Side-chain swaps in an antibody Fv against an Mrr-like domain

The target was a bacterial restriction system protein with an Mrr-like N-terminal domain: MVTKESLKQWIIECLQERNGSARPREVSKYVWDNYEADLKNSGDMLYTWQYDIRWAAQQLRDEGTLRPVNRRKDLPWELA

The starting antibody Fv was: VH: EVQLLESGGDLIQPGGSLRLSCAASGVTLSKYYMSWVRQAPGKGLEWVSIIRDDGQINYADSVKGRFTISRDNSKNTLYLQMHSLRAEDTAVYYCARLTKRLVFDVWGKGTTVTVSS VL: DIVMTQSPSFLSASVGDRVTITCRASQGIYYNLAWYQQKPGKAPKLLIQAASKLQSGVPSRFSGSGSGTEFTLTISSLQPEDFATYYCQQTLILPLTFGQGTKVEIK

Computed backbone of the complex, before any changes:
């Protein structure tokens, strides 16, 4: 079952694989390449997961797990 | 089989300098995250420093500015150069390999540093 | 910094007992936790990564569970060779931090 905790963990995994930093598109590719089957079995999340993953990234920033981002939308997500 | 072997631990006075070495076999160090972890007598484990496969380096606050991690790829050897040593640096120093998930999956046997008057 | 707190600090048990060691993180670390075993005079040995994934060669009597801030290491039937100190470590972010250790004594 894909949950919000799953998305957060997958973001963390992607960033770890990339030495602590990845662009949002790179995170999306990582999640699809590695968890496509899980997403296809998640019902509505198959259609919303890219929005949900941005929300998950914001939760990780609020919790201090990711570094804050500036106003530029294309900047990498970074582990703190 | 991957093996890590530390050397260079010694008895030294406060303010002294020492360089630890970690010779690796069965692995190419430059392809992995490598780290130093220390353990004071009767105490727990404390992370000291990391060097990543892309050359990025980080230190624990307690050693920042005094210790320098490096590696020599031609000798497949990791180093920890220590300056301005203090009594609280007394510990067994382990060389360890980190995975990208920041897990210590291979450890050396350790080398002992004693800082005492 | 993420503070890792283990309990108990010391544990005495008989061969065959089920032993549970708890590790608590000061903030959520999801599944990013490893467990190590250290015998006297030896380097630590990795037992479990990702909270529950057993390393190759580690006996199946060892298991890990938990997520978020609460984690457990369980030894289902304690053996004499399990006398050691056990450490948890968060694997999420720098600085890497360990619990203070749990010393397990047999008998």
């Amino acid at each position: 079952m894909v949950t919000k905790e799953s998305l957060k963990q997958w973001i963390i995994e992607c960033l770890q694989e990339r030495n602590g930093s990845a662009r949002p598109r790179e995170v999306s590719k990582y999640v699809w390449d590695n968890y496509e089957a899980d997403l296809k079995n998640s019902g509505d999340m198959l259609y919303t997961w890219q929005y949900d993953i941005r929300w998950a990234a914001q939760q990780l920033r609020d919790e201090g797990t990711l570094r804050p981002v500036n106003r530029r939308k294309d900047l990498p997500w970074e582990l703190a | 089989e991957v093996q890590l072997l530390e050397s260079g631990g010694d008895l030294i006075q406060p303010g002294g300098s020492l360089r630890l070495s970690c010779a690796a076999s069965g692995v190419t160090l430059s392809k992995y995250y490598m780290s130093w972890v220390r353990q004071a007598p009767g105490k727990g484990l404390e992370w000291v420093s990391i060097i990543r496969d892309d050359g990025q380096i980080n230190y624990a606050d307690s050693v920042k500015g005094r210790f320098t991690i490096s590696r020599d790829n031609s000798k497949n050897t990791l180093y920890l150069q220590m300056h301005s040593l203090r009594a609280e640096d007394t510990a067994v120093y382990y060389c360890a390999r980190l995975t990208k998930r920041l897990v210590f999956d291979v450890w050396g046997k350790g080398t002992t540093v004693t800082v005492s008057s | 910094d993420i503070v890792m707190t283990q309990s108990p600090s010391f544990l005495s048990a008989s061969v065959g007992d089920r032993v549970t060691i708890t590790c608590r993180a000061s903030q959520g670390i999801y599944y990013n936790l490893a467990w190590y075993q250290q015998k006297p005079g030896k380097a630590p040995k990795l037992l479990i990564q990702a909270a529950s994934k057993l390393q190759s060669g580690v006996p199946s009597r060892f298991s890990g569970s938990g997520s978020g801030t609460e984690f457990t290491l369980t030894i289902s039937s304690l053996q004499p060779e399990d006398f050691a100190t056990y450490y948890c470590q968060q694997t999420l972010i720098l600085p890497l931090t360990f619990g203070q250790g749990t010393k397990v004594e047999i008998k």

The site comprised target helix residues E5, K8, Q9, I12, E13, Q16, E17, Y30, L60 and E63, and loop residues N19, G64 and T65. VH gathered around E13, E17 and N19, while VL covered Q9, Q16 and the surface around I12. Binder residues always carry VH or VL here, unprefixed residues are the target's, and numbering is sequential along each chain. All structures and binding effects were predicted by a model, and none was measured experimentally.

The first candidate combined VL Y30->R with VL N32->D in CDR-L1 and was predicted to bind far worse than the start. The tyrosine had rested against E5, K8, I12 and L60 and hydrogen-bonded to E63, while the asparagine had bonded to Q9. The model could not place this variant reliably, and the two swaps' effects could not be separated.

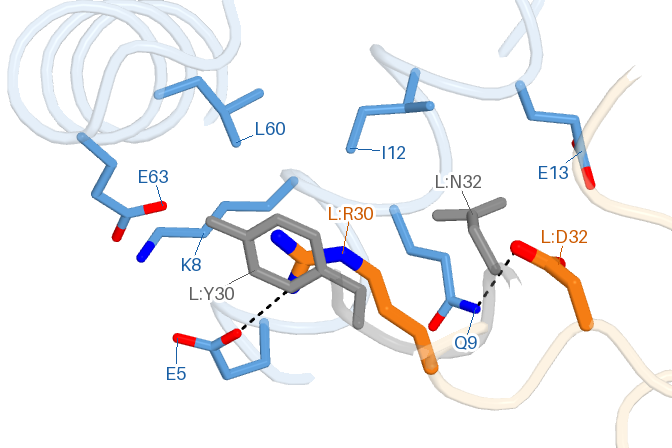
VL Y30->R and VL N32->D are shown near target Q9, I12, L60 and E63, with old side chains gray, new ones orange and target residues blue. Only one of the repeated predictions is pictured each time, with dashes for its possible hydrogen bonds; the text counts only contacts that most of the models share.

VL T91->F, in CDR-L3, performed about the same as the start in silico and was not kept. Both residues hydrogen-bonded to Q16 through their backbone, which may explain the tolerance for a ring. Meanwhile, VH R101 traded its salt bridge with E17 for a hydrogen bond to Q16.

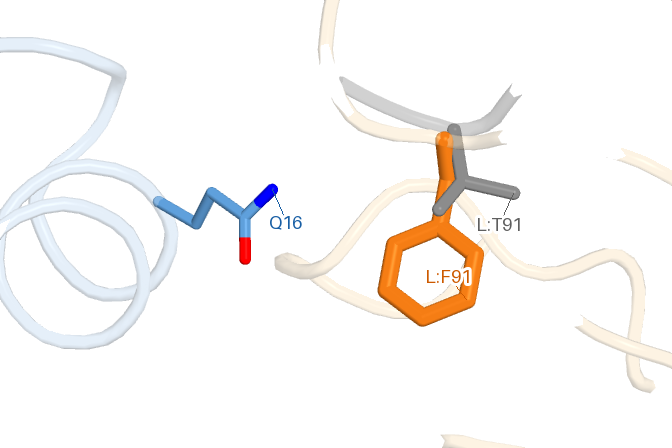
VL T91->F is shown beside target Q16.

With VH D53->S in CDR-H2, the Fv was less likely to bind, by the model. The aspartate had hydrogen-bonded to N19, which serine only grazed, and VH K100 also lost its bond to N19. A carboxylate of that reach probably suited the target's amide better than a short hydroxyl.

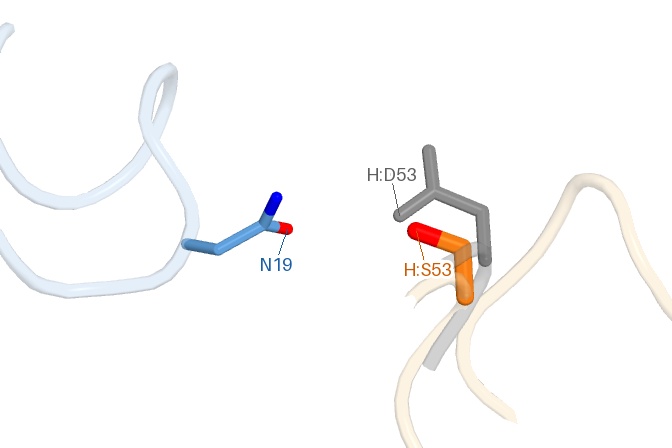
VH D53->S is shown beside target N19.

The neighbouring swap, VH R52->S, underperformed the start in silico. Arginine had hydrogen-bonded to the backbone of N19, whereas serine made no lasting contact with the target, presumably being too short to span the gap.

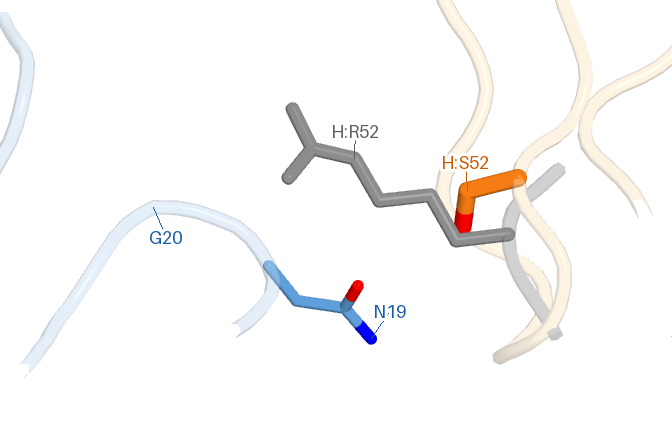
VH R52->S appears with target N19 and G20.

VL L92->Y, in CDR-L3, was predicted to bind worse. Tyrosine kept leucine's contacts with I12 and T65 and added a hydrogen bond to T65, but VH R52 lost its bond to the N19 backbone. The bulkier ring may have shifted the Fv enough to outweigh the local gain.

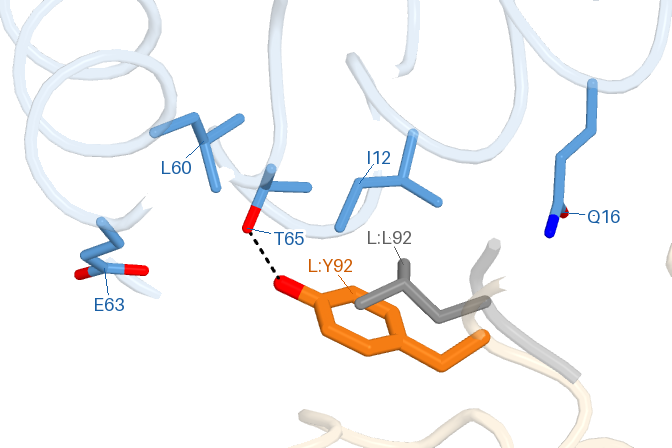
VL L92->Y is drawn near target I12, Q16 and T65.

The candidate carrying VH K100->N in CDR-H3 underperformed in silico. Lysine had lain against E17 and hydrogen-bonded to its backbone and to N19; asparagine kept only the packing. VH Y33, VH R52 and VH D53 also lost contacts with N19, suggesting that the long lysine helped organize this corner.

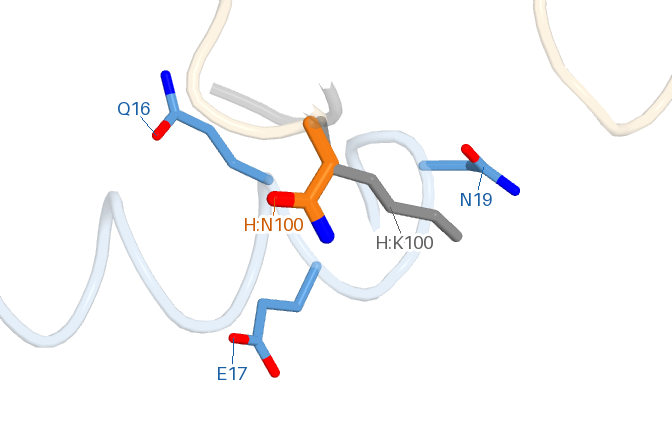
VH K100->N is shown with target Q16, E17 and N19.

VH L102->T, also in CDR-H3, left predicted binding about unchanged and was not carried forward. Leucine had only brushed Q16, and threonine found no regular partner, as might be expected at the rim. Elsewhere, VH D54 gained packing against N19 and VL Y31 lost its backbone bond to Q9.

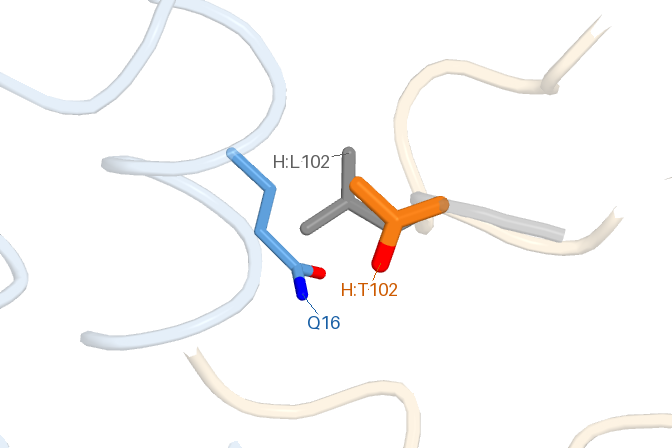
VH L102->T appears beside target Q16.

Pairing VL Y30->R with VL T91->H made the Fv far less likely to bind than the start, by the model. The tyrosine had covered I12 and L60, and the threonine's backbone had bonded to Q16. No dependable binding geometry emerged. Since VL position 91 had tolerated phenylalanine, losing the tyrosine was the likelier cause, though this pair could not establish it.

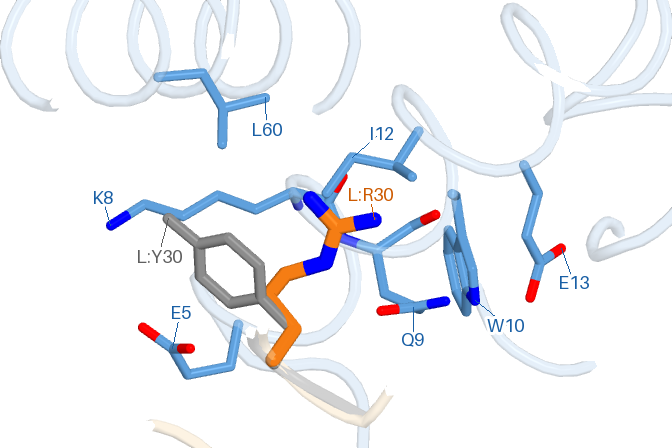
VL Y30->R, laid onto the earlier design's pose, is shown near target E5, K8, I12 and L60.

VL Y30->D alone was predicted to bind far worse, and the model found no convincing placement for it. Aspartate offered little surface to replace the ring against I12 and L60, and its charge would probably have been unwelcome near E5 and E63.

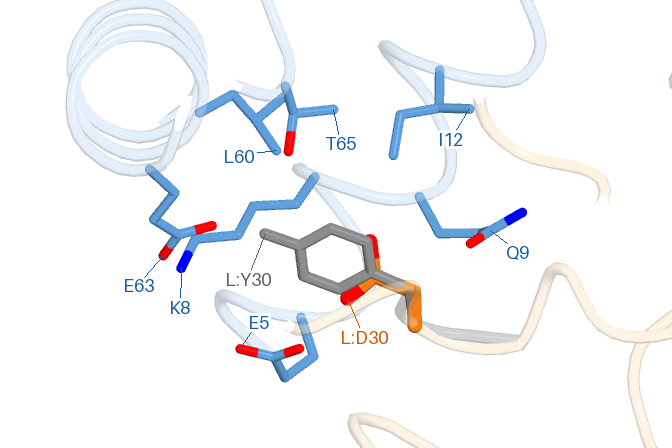
VL Y30->D, laid onto the earlier design's pose, appears with target E5, I12, L60 and E63.

Together, VH R101->H and VL L92->N underperformed the start by a wide margin in silico. The CDR-H3 arginine had lain along E13 and E17, forming a salt bridge with the latter, and the leucine had contacted I12 and T65. The new complex was too uncertain to read. Loss of the charge pair, the hydrophobic contact or both could have been responsible.

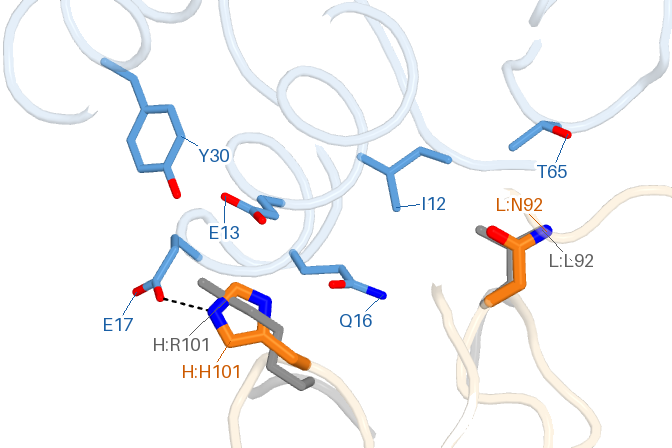
VH R101->H and VL L92->N are drawn with target I12, E13, E17 and T65.

The candidate with VH R52->S and VL Y30->K was far less likely to bind, by the model, and had no trustworthy pose. It gave up both the arginine that reached the N19 backbone and the ring over I12 and L60. The VH swap alone had cost less, so the lysine probably added to the damage.

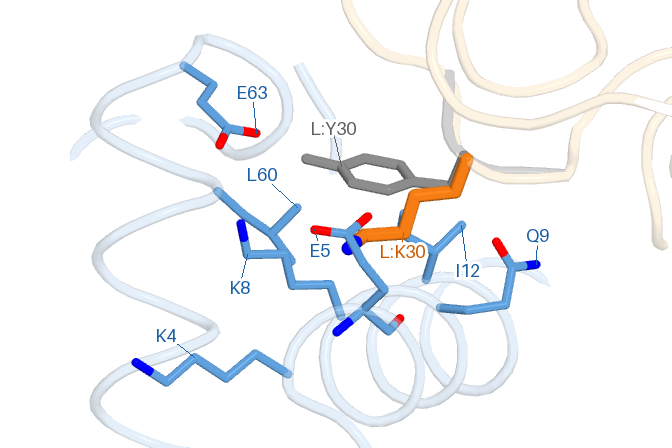
VL Y30->K, laid onto the earlier design's pose, is shown near target K8, I12, L60 and E63.

VH R101->N with VL L94->R underperformed the start in silico. Asparagine only skimmed Q16 and E17, giving up arginine's packing and salt bridge, and VH D54 lost its bond to N19. In CDR-L3, the leucine had scarcely reached A80 and its replacement found no consistent partner. The lost grip on the acidic helix face was therefore the more plausible cause, although neither swap was tested alone.

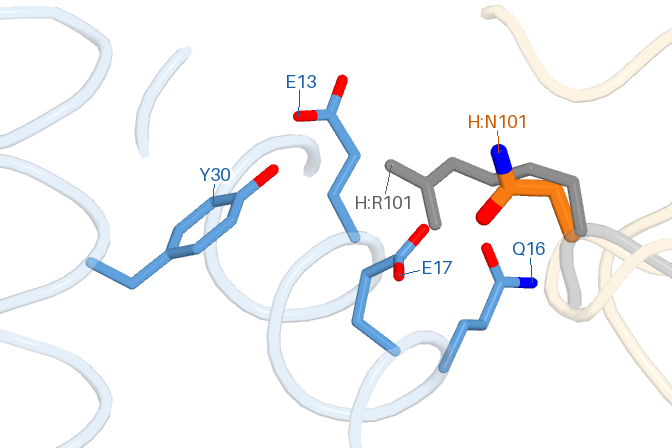
VH R101->N is drawn with target E13, Q16, E17 and Y30.

VL Y30->R by itself was predicted to bind far worse, again without a reliable placement. A positive charge might have seemed a match for E5 and E63, but acidic and basic replacements had now both fared badly. The likeliest common cause was the loss of tyrosine's aromatic packing and its bond to E63.

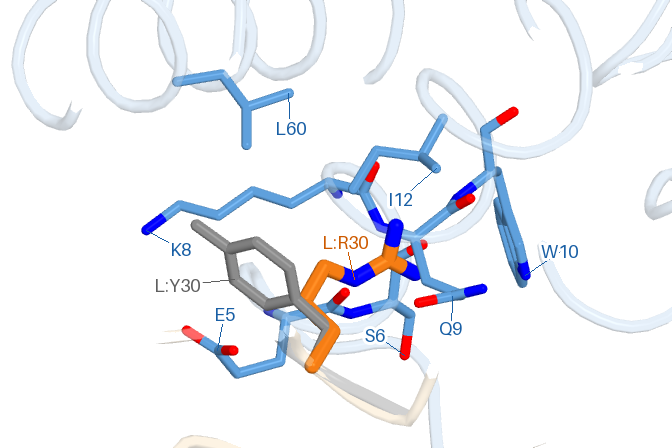
VL Y30->R, laid onto the earlier design's pose, appears near target E5, K8, I12 and L60.

Combining VH D54->E with VH L102->Q left the Fv about as likely to bind, by the model, so the start remained the best design so far. Glutamate preserved the hydrogen bond to N19, and glutamine brushed Q16 much as leucine had. VH Y33, VH R52 and VH D53 each lost a contact with N19, and the contacts did not explain why this cost so little.

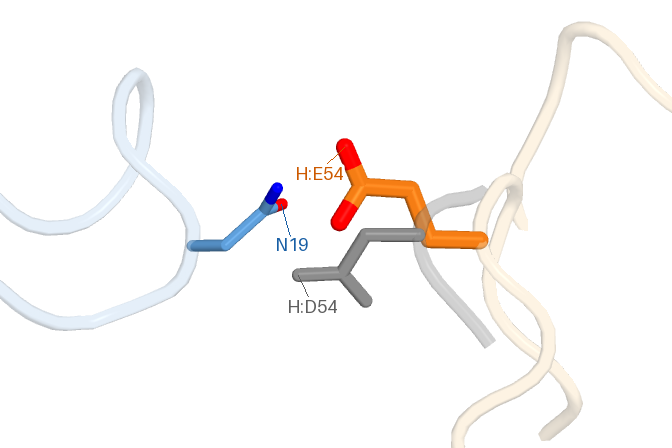
VH D54->E is shown beside target N19.

VL Y31->N, in CDR-L1, was predicted to bind better and became the best design so far. Tyrosine had leaned on Q9 and bonded to it through the backbone, whereas asparagine hardly reached it. The new contacts lay across the interface, where VH D54 settled against N19 and VH Q56 bonded to the N19 backbone. Removing the ring may have let the Fv seat more comfortably.

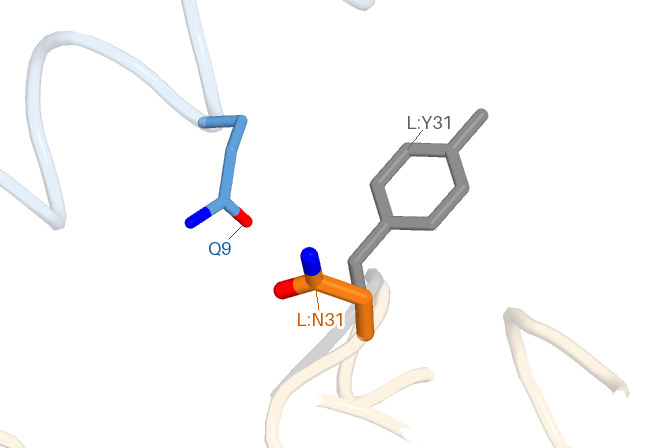
VL Y31->N appears beside target Q9.

Added to that design, VH D53->Q underperformed it in silico and was dropped. Like serine earlier, glutamine only grazed N19, and the hydrogen bonds to N19 from both this position and VH K100 disappeared. With a shorter and a longer neutral residue behaving alike, aspartate's charge or particular geometry seemed to matter.

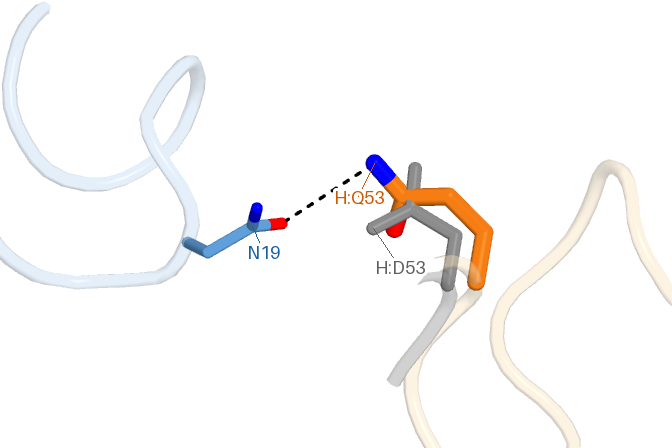
VH D53->Q is drawn beside target N19.

VL N31->M outperformed the asparagine version in silico and became the best design so far. Methionine restored the packing and backbone bond to Q9, perhaps because a flexible chain could cover that residue without tyrosine's rigid bulk. VL Y30 gained packing and a hydrogen bond with T65, and VH R101 bonded to target Y30, while VH Y33, VH R52 and VH D53 each gave up a contact with N19.

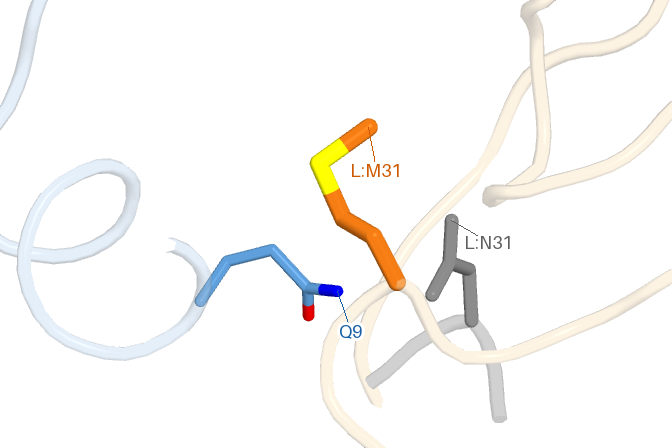
VL N31->M is shown beside target Q9.

With VH Y33->H and VL I93->R added, the Fv was more likely to bind than the methionine design, by the model, and both swaps were kept. In CDR-H1, tyrosine's hydrogen bond to N19 dwindled to a light touch from histidine, and VH K100 lost its bonds to N19 and the E17 backbone. In CDR-L3, isoleucine had lacked a regular partner, while arginine just reached G64 and T65. These contacts did not explain the gain. Extra positive charge near an acidic surface may have helped, but neither swap could be credited alone.

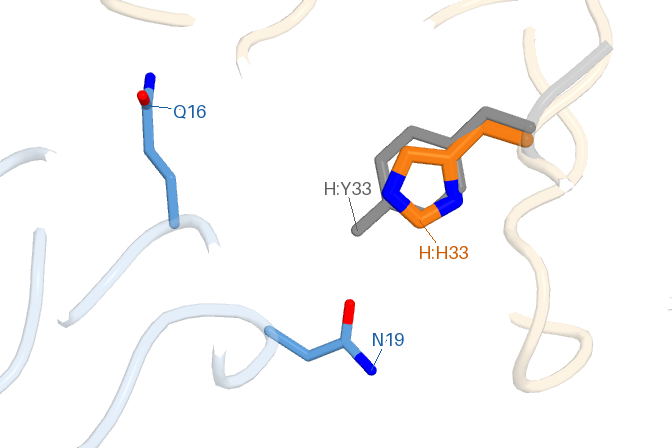
VH Y33->H appears with target Q16 and N19.

The best design overall carried VL Y31->M, VH Y33->H and VL I93->R, had a confidently modelled interface, and was predicted to bind far better than the start: VH: EVQLLESGGDLIQPGGSLRLSCAASGVTLSKYHMSWVRQAPGKGLEWVSIIRDDGQINYADSVKGRFTISRDNSKNTLYLQMHSLRAEDTAVYYCARLTKRLVFDVWGKGTTVTVSS VL: DIVMTQSPSFLSASVGDRVTITCRASQGIYMNLAWYQQKPGKAPKLLIQAASKLQSGVPSRFSGSGSGTEFTLTISSLQPEDFATYYCQQTLRLPLTFGQGTKVEIK

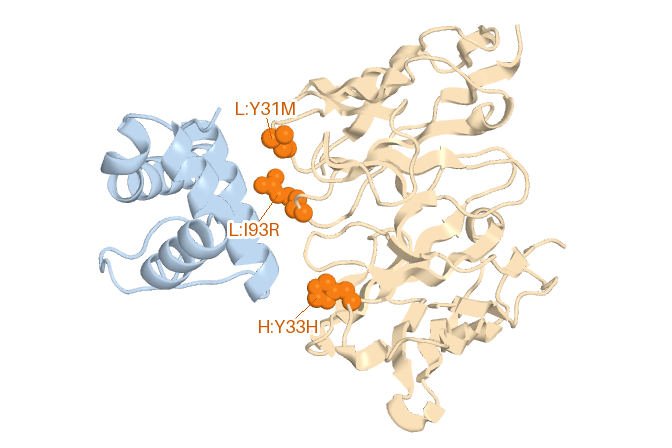
The whole final complex is shown with the target pale blue, the binder pale orange and the side chains that differ from the start as orange spheres.

Above all, the predictions favored tyrosine at VL 30, with its ring against K8, I12 and L60 and hydrogen bonds to E63 and T65. Beside it, they preferred flexible methionine at VL 31 against Q9, and leucine over tyrosine at VL 92 against I12. VL N32 kept its bond to Q9 but was never changed alone. On the VH side, they favored long basic residues, VH K100 and VH R101, along the acidic face around E13 and E17, and accepted either aspartate or glutamate at VH 54 for bonding to N19. VL 91 and VH 102 tolerated change, and VH H33 with VL R93 was supported only as a pair.

The predictions argued most strongly against charged replacements at VL 30, and also against shortening the basic CDR-H3 residues. Replacing VH R52 or VH D53 was disfavored too, although their bonds to N19 were absent from the final model. Added hydrogen bonds alone were a poor guide to predicted binding, and every improved design kept both the packing around I12 and the salt bridge to E17.